Engineer: The target is ribosomal silencing factor RsfS from Eubacteriales: MDSKTMAMAAAKALYDRKGEHVDVIHVADMTIIADYMVLASGNSPIQVRALCDDLQEKMAEQGVDCIRLEGYASGRWIVCDYGDLLVHIFHKEEREFYNLERLWSDGGNVERYEG

The starting binder is a nanobody: EVQLVESGGGLVQTGGSLRLSCTASGSISSFDAMGWYRQVPGTQYELVAGINFVGSTYYEDSVKGRFTISRDNAKNTLYLQMNSLKPEDTGMYYCAGFRLRDIGFSWGQGTQVTVSS

Folding the sequences together gives this model.
Amino acid sequence: MDSKTMAMAAAKALYDRKGEHVDVIHVADMTIIADYMVLASGNSPIQVRALCDDLQEKMAEQGVDCIRLEGYASGRWIVCDYGDLLVHIFHKEEREFYNLERLWSDGGNVERYEG
Amino acid sequence: EVQLVESGGGLVQTGGSLRLSCTASGSISSFDAMGWYRQVPGTQYELVAGINFVGSTYYEDSVKGRFTISRDNAKNTLYLQMNSLKPEDTGMYYCAGFRLRDIGFSWGQGTQVTVSS
């Protein structure tokens, strides 16, 4: 599965599970680490972990397995590593605080996933 | 873990300039992006300026044109040049580094900037 198709599948999984502010960022021109980032927010640590669980389940149904998972226990900021796709699931407070997506936005490389 | 130490803060009059430095105990090239955050007492932290691995920069609207972020990988140092300072720029300024595959930030202890009228 190519990286754009993976990014859109991840965004859909997060959106369908009621993740908030699901953004798809094309970063291939800004880093050698990945092609896409997908960001989403949850309202509580329980919801953030549930978003991560549902993401992994939906991606696995399509034959894509998570290579590495960081930050699951806290539920404040989880990174799901799919190689050329990196998924960041934040508690809403952490996302607002770090404003991380601004470091990787050029005004034209961000798409809000709306279904 | 790479430790970050900020310096260069101080008291300056409106219209003045300061240059903040952030020196790393290890290689700053290990970060995918770095940035400067500030906290005005009684408010939330805000990302003031950022720079990613390929050198693309971000500036918060209120500092654009006045502040310049840069890094020198050979010196393991991140800089923030602050010109035309205003009282509303007063706050504690923090250097931060991020890796995209990891959670969290490497985070300095901060340096105080105070701009008098």

How does it sit?

Analyst: All structures and outcomes here are computed, not measured. Numbering is sequential along each chain, without an antibody scheme. The binder's CDR3 lies against target strand residues including W77, V79 and H88, with its R101 forming a salt bridge to target D81. CDR1 and CDR2 meet the target's helical R102, L103 and W104, while the framework covers target F97 and Y98. This design is our first reference.

Engineer: Take CDR2 mutations I51L and Y58L. I51 grazes target L103, and Y58 rests on target R102. Is the complex more or less stable?

Analyst: Less stable, as predicted. L51 remains peripheral, and L58 touches target R102 and L103. An aromatic face may suit that arginine better, though neither mutation is isolated.

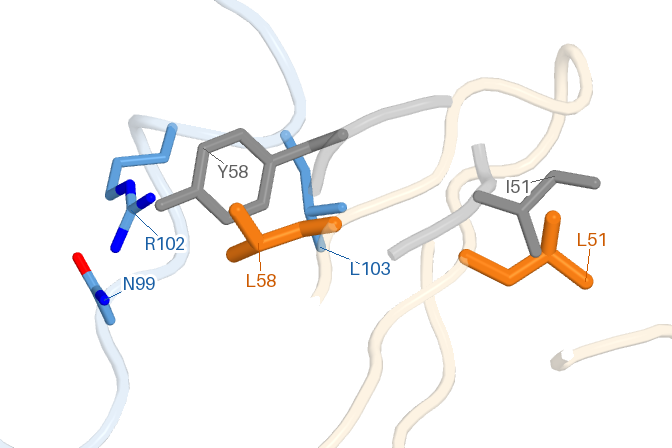
Y58L and I51L near target R102 and L103, with old side chains gray, new ones orange and target residues blue. Each close-up shows one of several predicted models, with close polar atoms joined by dashes; the discussion ignores those that don't recur across predictions.

Engineer: Next are A33G, N52V, Y58S and L100Y. On the target, A33 touches L103 and W104, N52 hydrogen-bonds to L103's backbone, Y58 meets R102, and binder L100 contacts M37, W104 and H88. Does the grip weaken or strengthen?

Analyst: The predicted grip weakens. S58 bonds to target R102's backbone and Y100 reaches target W77, but G33 loses contact and V52 cannot make asparagine's hydrogen bond. Those losses may outweigh the gains.

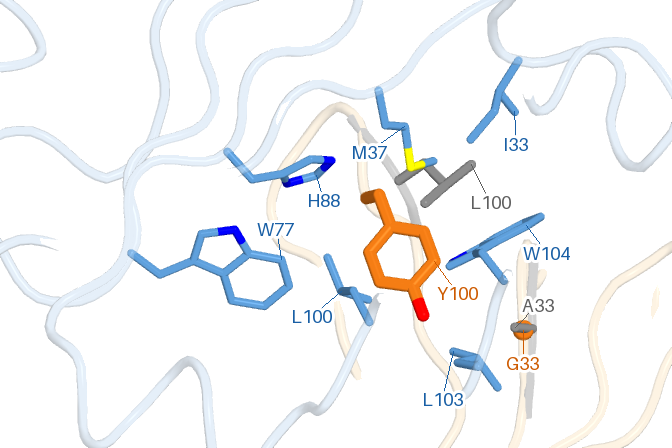
L100Y and A33G near target W77, L103 and W104.

Engineer: CDR3's D102 only brushes target W77 and V79. Could D102N tighten the hold?

Analyst: No, the modelled hold stays similar. N102 hydrogen-bonds to target E70, apparently for little net gain.

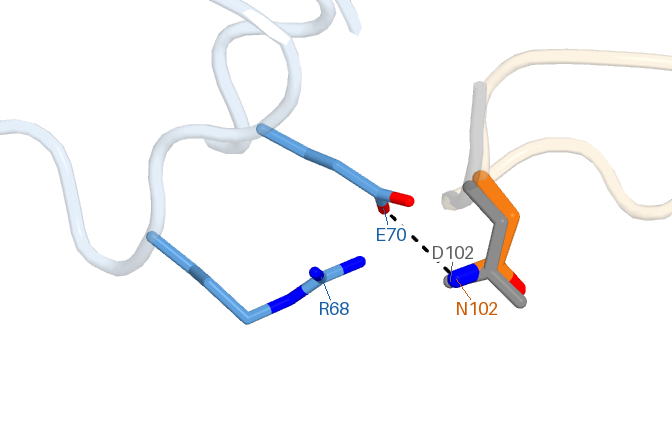
D102N beside target R68 and E70.

Engineer: Would V54P, S56Y and F98M help engagement, together with D102N? V54 touches target M30, S56 grazes it, and CDR3's F98 contacts target L100 and L103.

Analyst: Yes, they should help, and this becomes the reference. P54 keeps target M30, M98 keeps target L100, and N102 bonds to target E70. Y56 spreads across target M30, S105 and D106, bonding to S105's backbone. That added coverage may contribute, but the credit is shared.

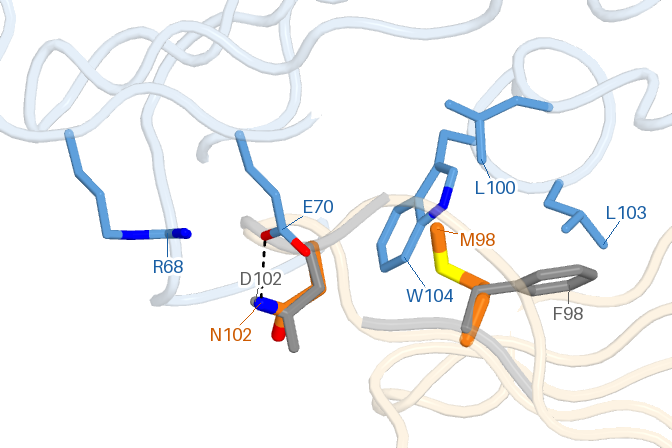
F98M and D102N near target E70, L100 and L103.

Engineer: Tell me what D32Y, G50N, N102R and I103L do to affinity. On the target, CDR1's D32 touches W104, G50 skims L103, N102 bonds to E70, and I103 lies along E70, G71 and W77 through V79.

Analyst: They lower predicted affinity sharply. Y32 gains hydrogen bonds to target H88 and W104, and N50 meets target L103. However, binder N52 and R102 lose their predecessors' bonds in the reference, and binder L103 covers less strand. New contacts perhaps come at the expense of the existing fit.

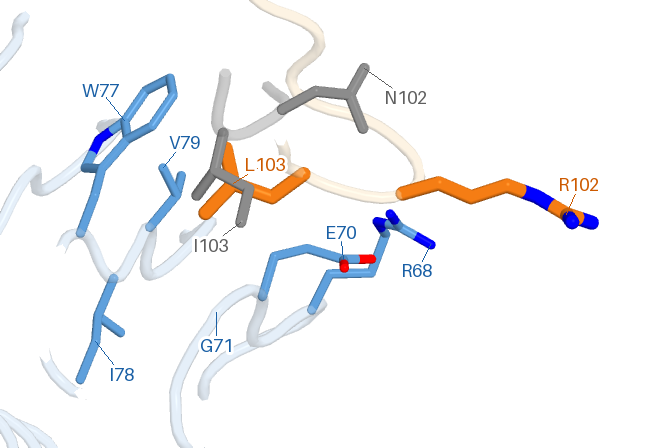
I103L and N102R near target E70, W77 and V79.

Engineer: Consider Y56K and R101Q. Y56 covers target M30, S105 and D106, while R101 pairs with target D81 and bonds to nearby backbone. More or less stable?

Analyst: About equally stable in the prediction, so the reference stays. K56 keeps the bond to target S105, and Q101 hydrogen-bonds to target D81. The salt bridge seems replaceable in this pairing.

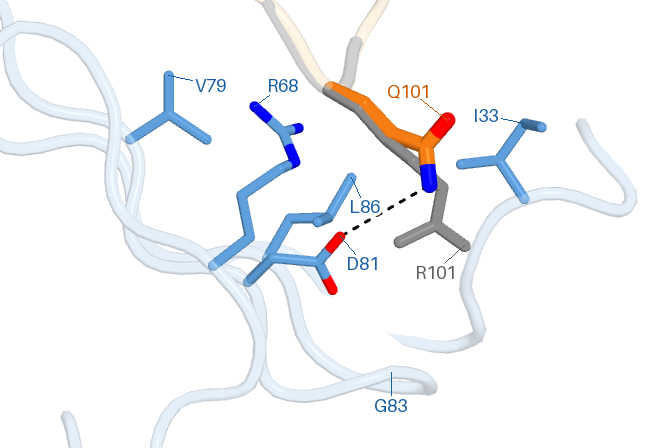
R101Q among target I33, D81 and L86.

Engineer: Do D32Y and L100T weaken or strengthen the grip? D32 touches target W104, and binder L100 sits among target I33, M37, H88 and W104.

Analyst: They greatly weaken the predicted grip, leaving no reliable placement. Threonine may be too small and polar for that greasy pocket, but D32Y could also be responsible.

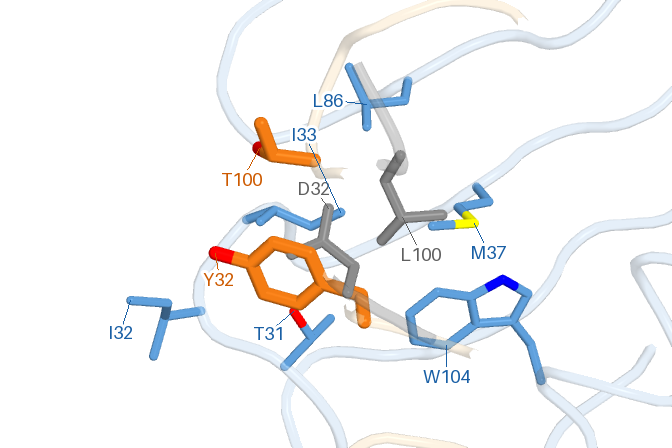
L100T and D32Y near target I33, M37 and W104.

Engineer: CDR3's G104 hardly reaches target W77. Could G104L tighten the hold?

Analyst: Yes, the computed hold is tighter, making this the reference. L104 has no persistent target contact, so contacts don't explain it. Replacing glycine might steady the loop.

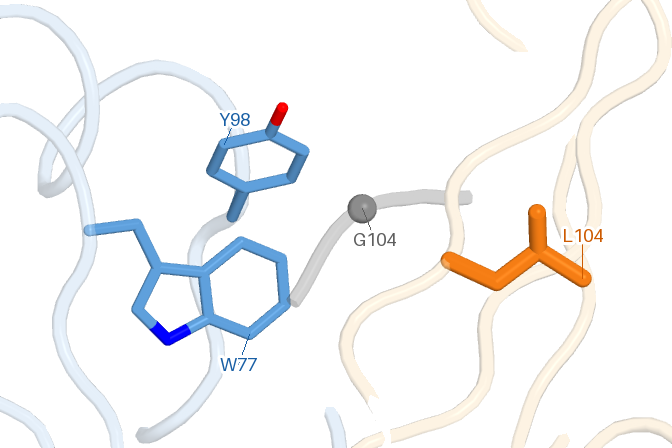
G104L near target W77 and Y98.

Engineer: Would L100R and N102E help engagement? Binder L100 now nestles among target M37, W77, H88, L100 and W104, while N102 skims target R68 and E70.

Analyst: No, they should hinder it severely. The binder shifts, with R100 against target I32 and E102 just brushing target I33. The hydrophobic pocket probably disfavors a charge.

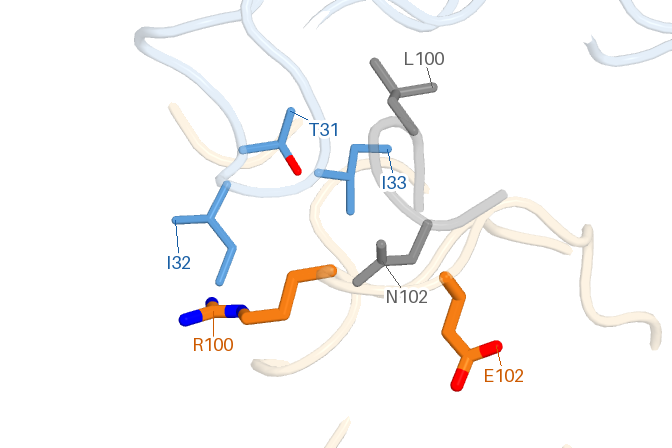
L100R and N102E near target T31, I32 and I33, with the old binder overlaid on the new pose.

Engineer: What do D32T and L100W do to affinity? D32 touches target I33 and W104, and binder L100 fills that pocket.

Analyst: Predicted affinity falls steeply, and no dependable pose emerges. Tryptophan may be too bulky, though losing the aspartate could matter too.

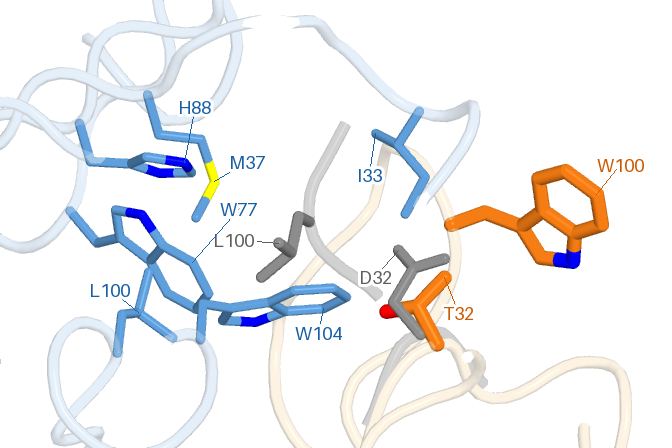
L100W and D32T near target I33, W77 and W104, with the variant overlaid on the earlier pose.

Engineer: And D32A alone, beside those same target residues, I33 and W104? More or less stable?

Analyst: Far less stable, by prediction. A32 keeps target W104 but loses I33. That small contact change hardly explains the drop. Aspartate may support CDR1's shape, which would fit the other designs replacing it.

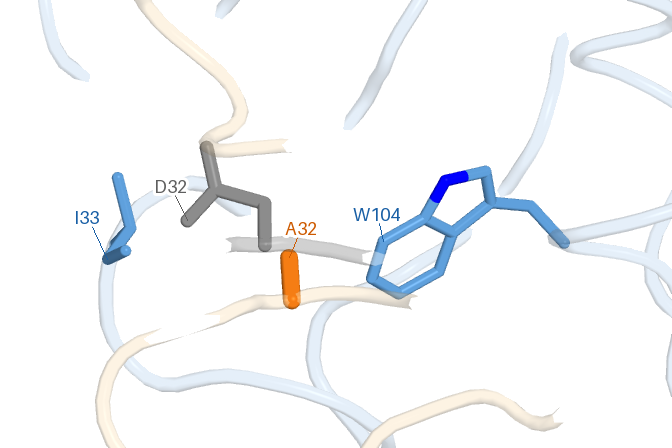
D32A beside target I33 and W104.

Engineer: How do P54G, L100I, N102Q and F105L affect the grip? P54 touches target M30, T31 and W104, binder L100 occupies the pocket, N102 is peripheral, and F105 meets target F97 and Y98.

Analyst: They weaken the modelled grip. G54 nearly loses contact, I100 keeps target W77, H88 and W104, Q102 stays peripheral, and L105 trades target F97 for W77. Lost proline and aromatic packing are plausible causes.

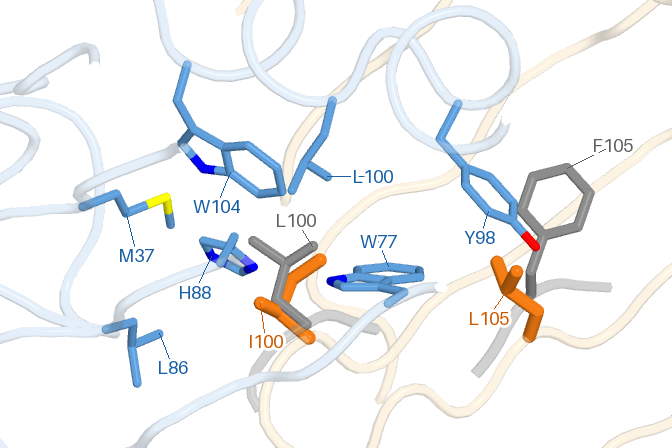
L100I and F105L near target W77, Y98 and W104.

Engineer: Could L100F alone tighten the hold, replacing leucine between target M37, W77 and W104?

Analyst: No, the predicted hold is looser. F100 keeps leucine's partners and adds target I33 and L86. Shape seems to matter more here than touching extra residues.

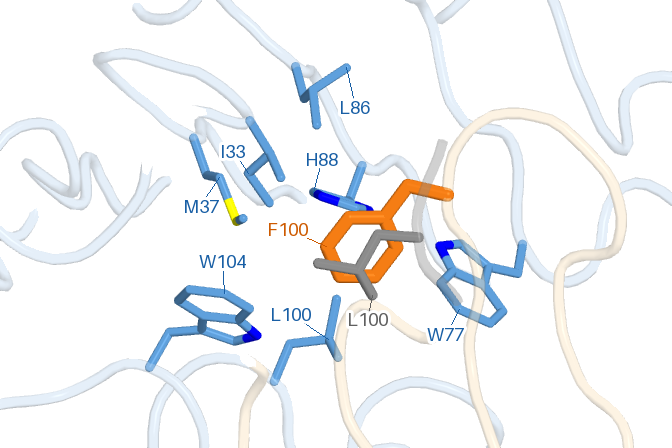
L100F among target M37, W77, L86 and W104.

Engineer: Y58 still rests on target R102. Would Y58K help engagement?

Analyst: No, it should hinder it badly, and the placement becomes uncertain. Lysine may repel the arginine. It also removes the aromatic ring, as leucine and serine do.

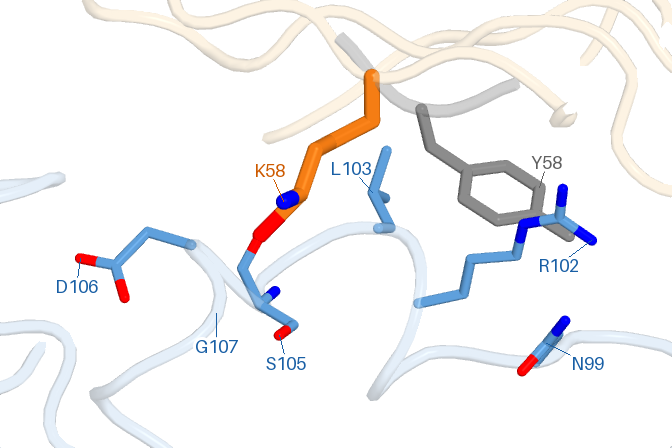
Y58K near target R102 and L103.

Engineer: Tell me what A33S and L100I do to affinity. A33 now just skims target L103 and W104, and binder L100 lines the pocket.

Analyst: They raise predicted affinity, giving a new reference. S33 remains peripheral. I100 contacts target M37, W77, L86, L100 and W104, while binder M98 gains target W77 and Y98. Isoleucine's branching may fit well, but it also appears in a weaker design, so it cannot take sole credit.

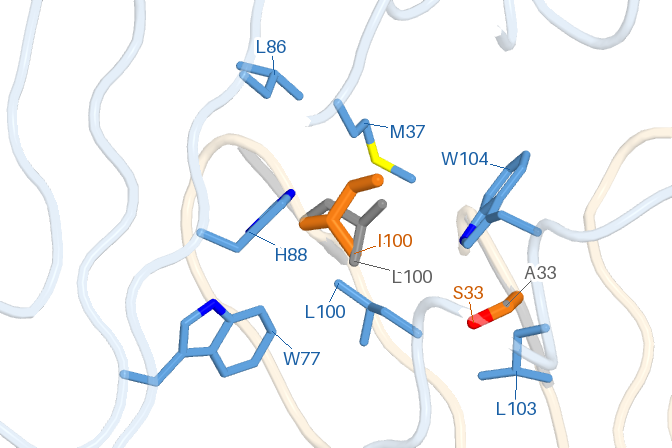
L100I and A33S near target W77, L86 and W104.

Engineer: Now P54V and Y56R. P54 touches target M30 and W104, and Y56 touches target M30 and D106. More or less stable?

Analyst: Much less stable, as modelled. R56 keeps tyrosine's partners and bonds to target S105, but binder V54, D32 and I100 all lack contact with target W104. Proline may help seat the loops around that tryptophan, though it isn't tested alone.

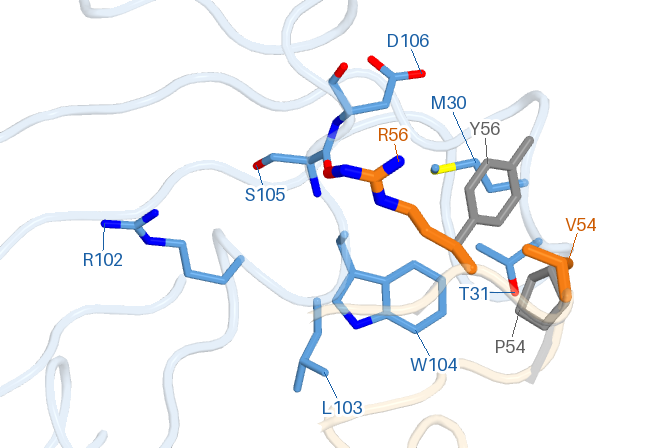
Y56R and P54V near target M30, W104 and D106.

Engineer: Which design is best overall?

Analyst: The one carrying A33S, V54P, S56Y, F98M, L100I, D102N and G104L. Its predicted binding is far better than the start's, with a confidently modelled interface: EVQLVESGGGLVQTGGSLRLSCTASGSISSFDSMGWYRQVPGTQYELVAGINFPGYTYYEDSVKGRFTISRDNAKNTLYLQMNSLKPEDTGMYYCAGMRIRNILFSWGQGTQVTVSS

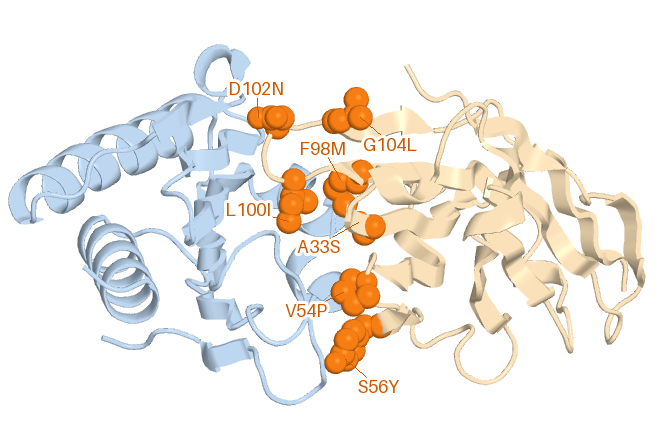
The final complex, with the target pale blue, the binder pale orange and side chains differing from the start as orange spheres.

Engineer: What does this target want from a binder?

Analyst: The predictions favor a medium-sized aliphatic residue at binder position 100, between target M37, W77 and W104. They favor keeping binder D32 and P54 beside target W104, and Y58 against target R102. Leucine beats glycine at binder position 104, despite lacking steady contact.

The best design also uses N52 to hydrogen-bond to target backbone, M98 and I103 against target W77, and aromatic Y37, Y45, F105 and W107 around target F97. Binder positions 56 and 101 tolerate lysine and glutamine together, with hydrogen bonds retained.

The predictions argue against replacing binder D32, putting lysine at 58, or placing an aromatic at 100. Charged or small polar residues at 100 also look unfavorable, though they appear only alongside other mutations.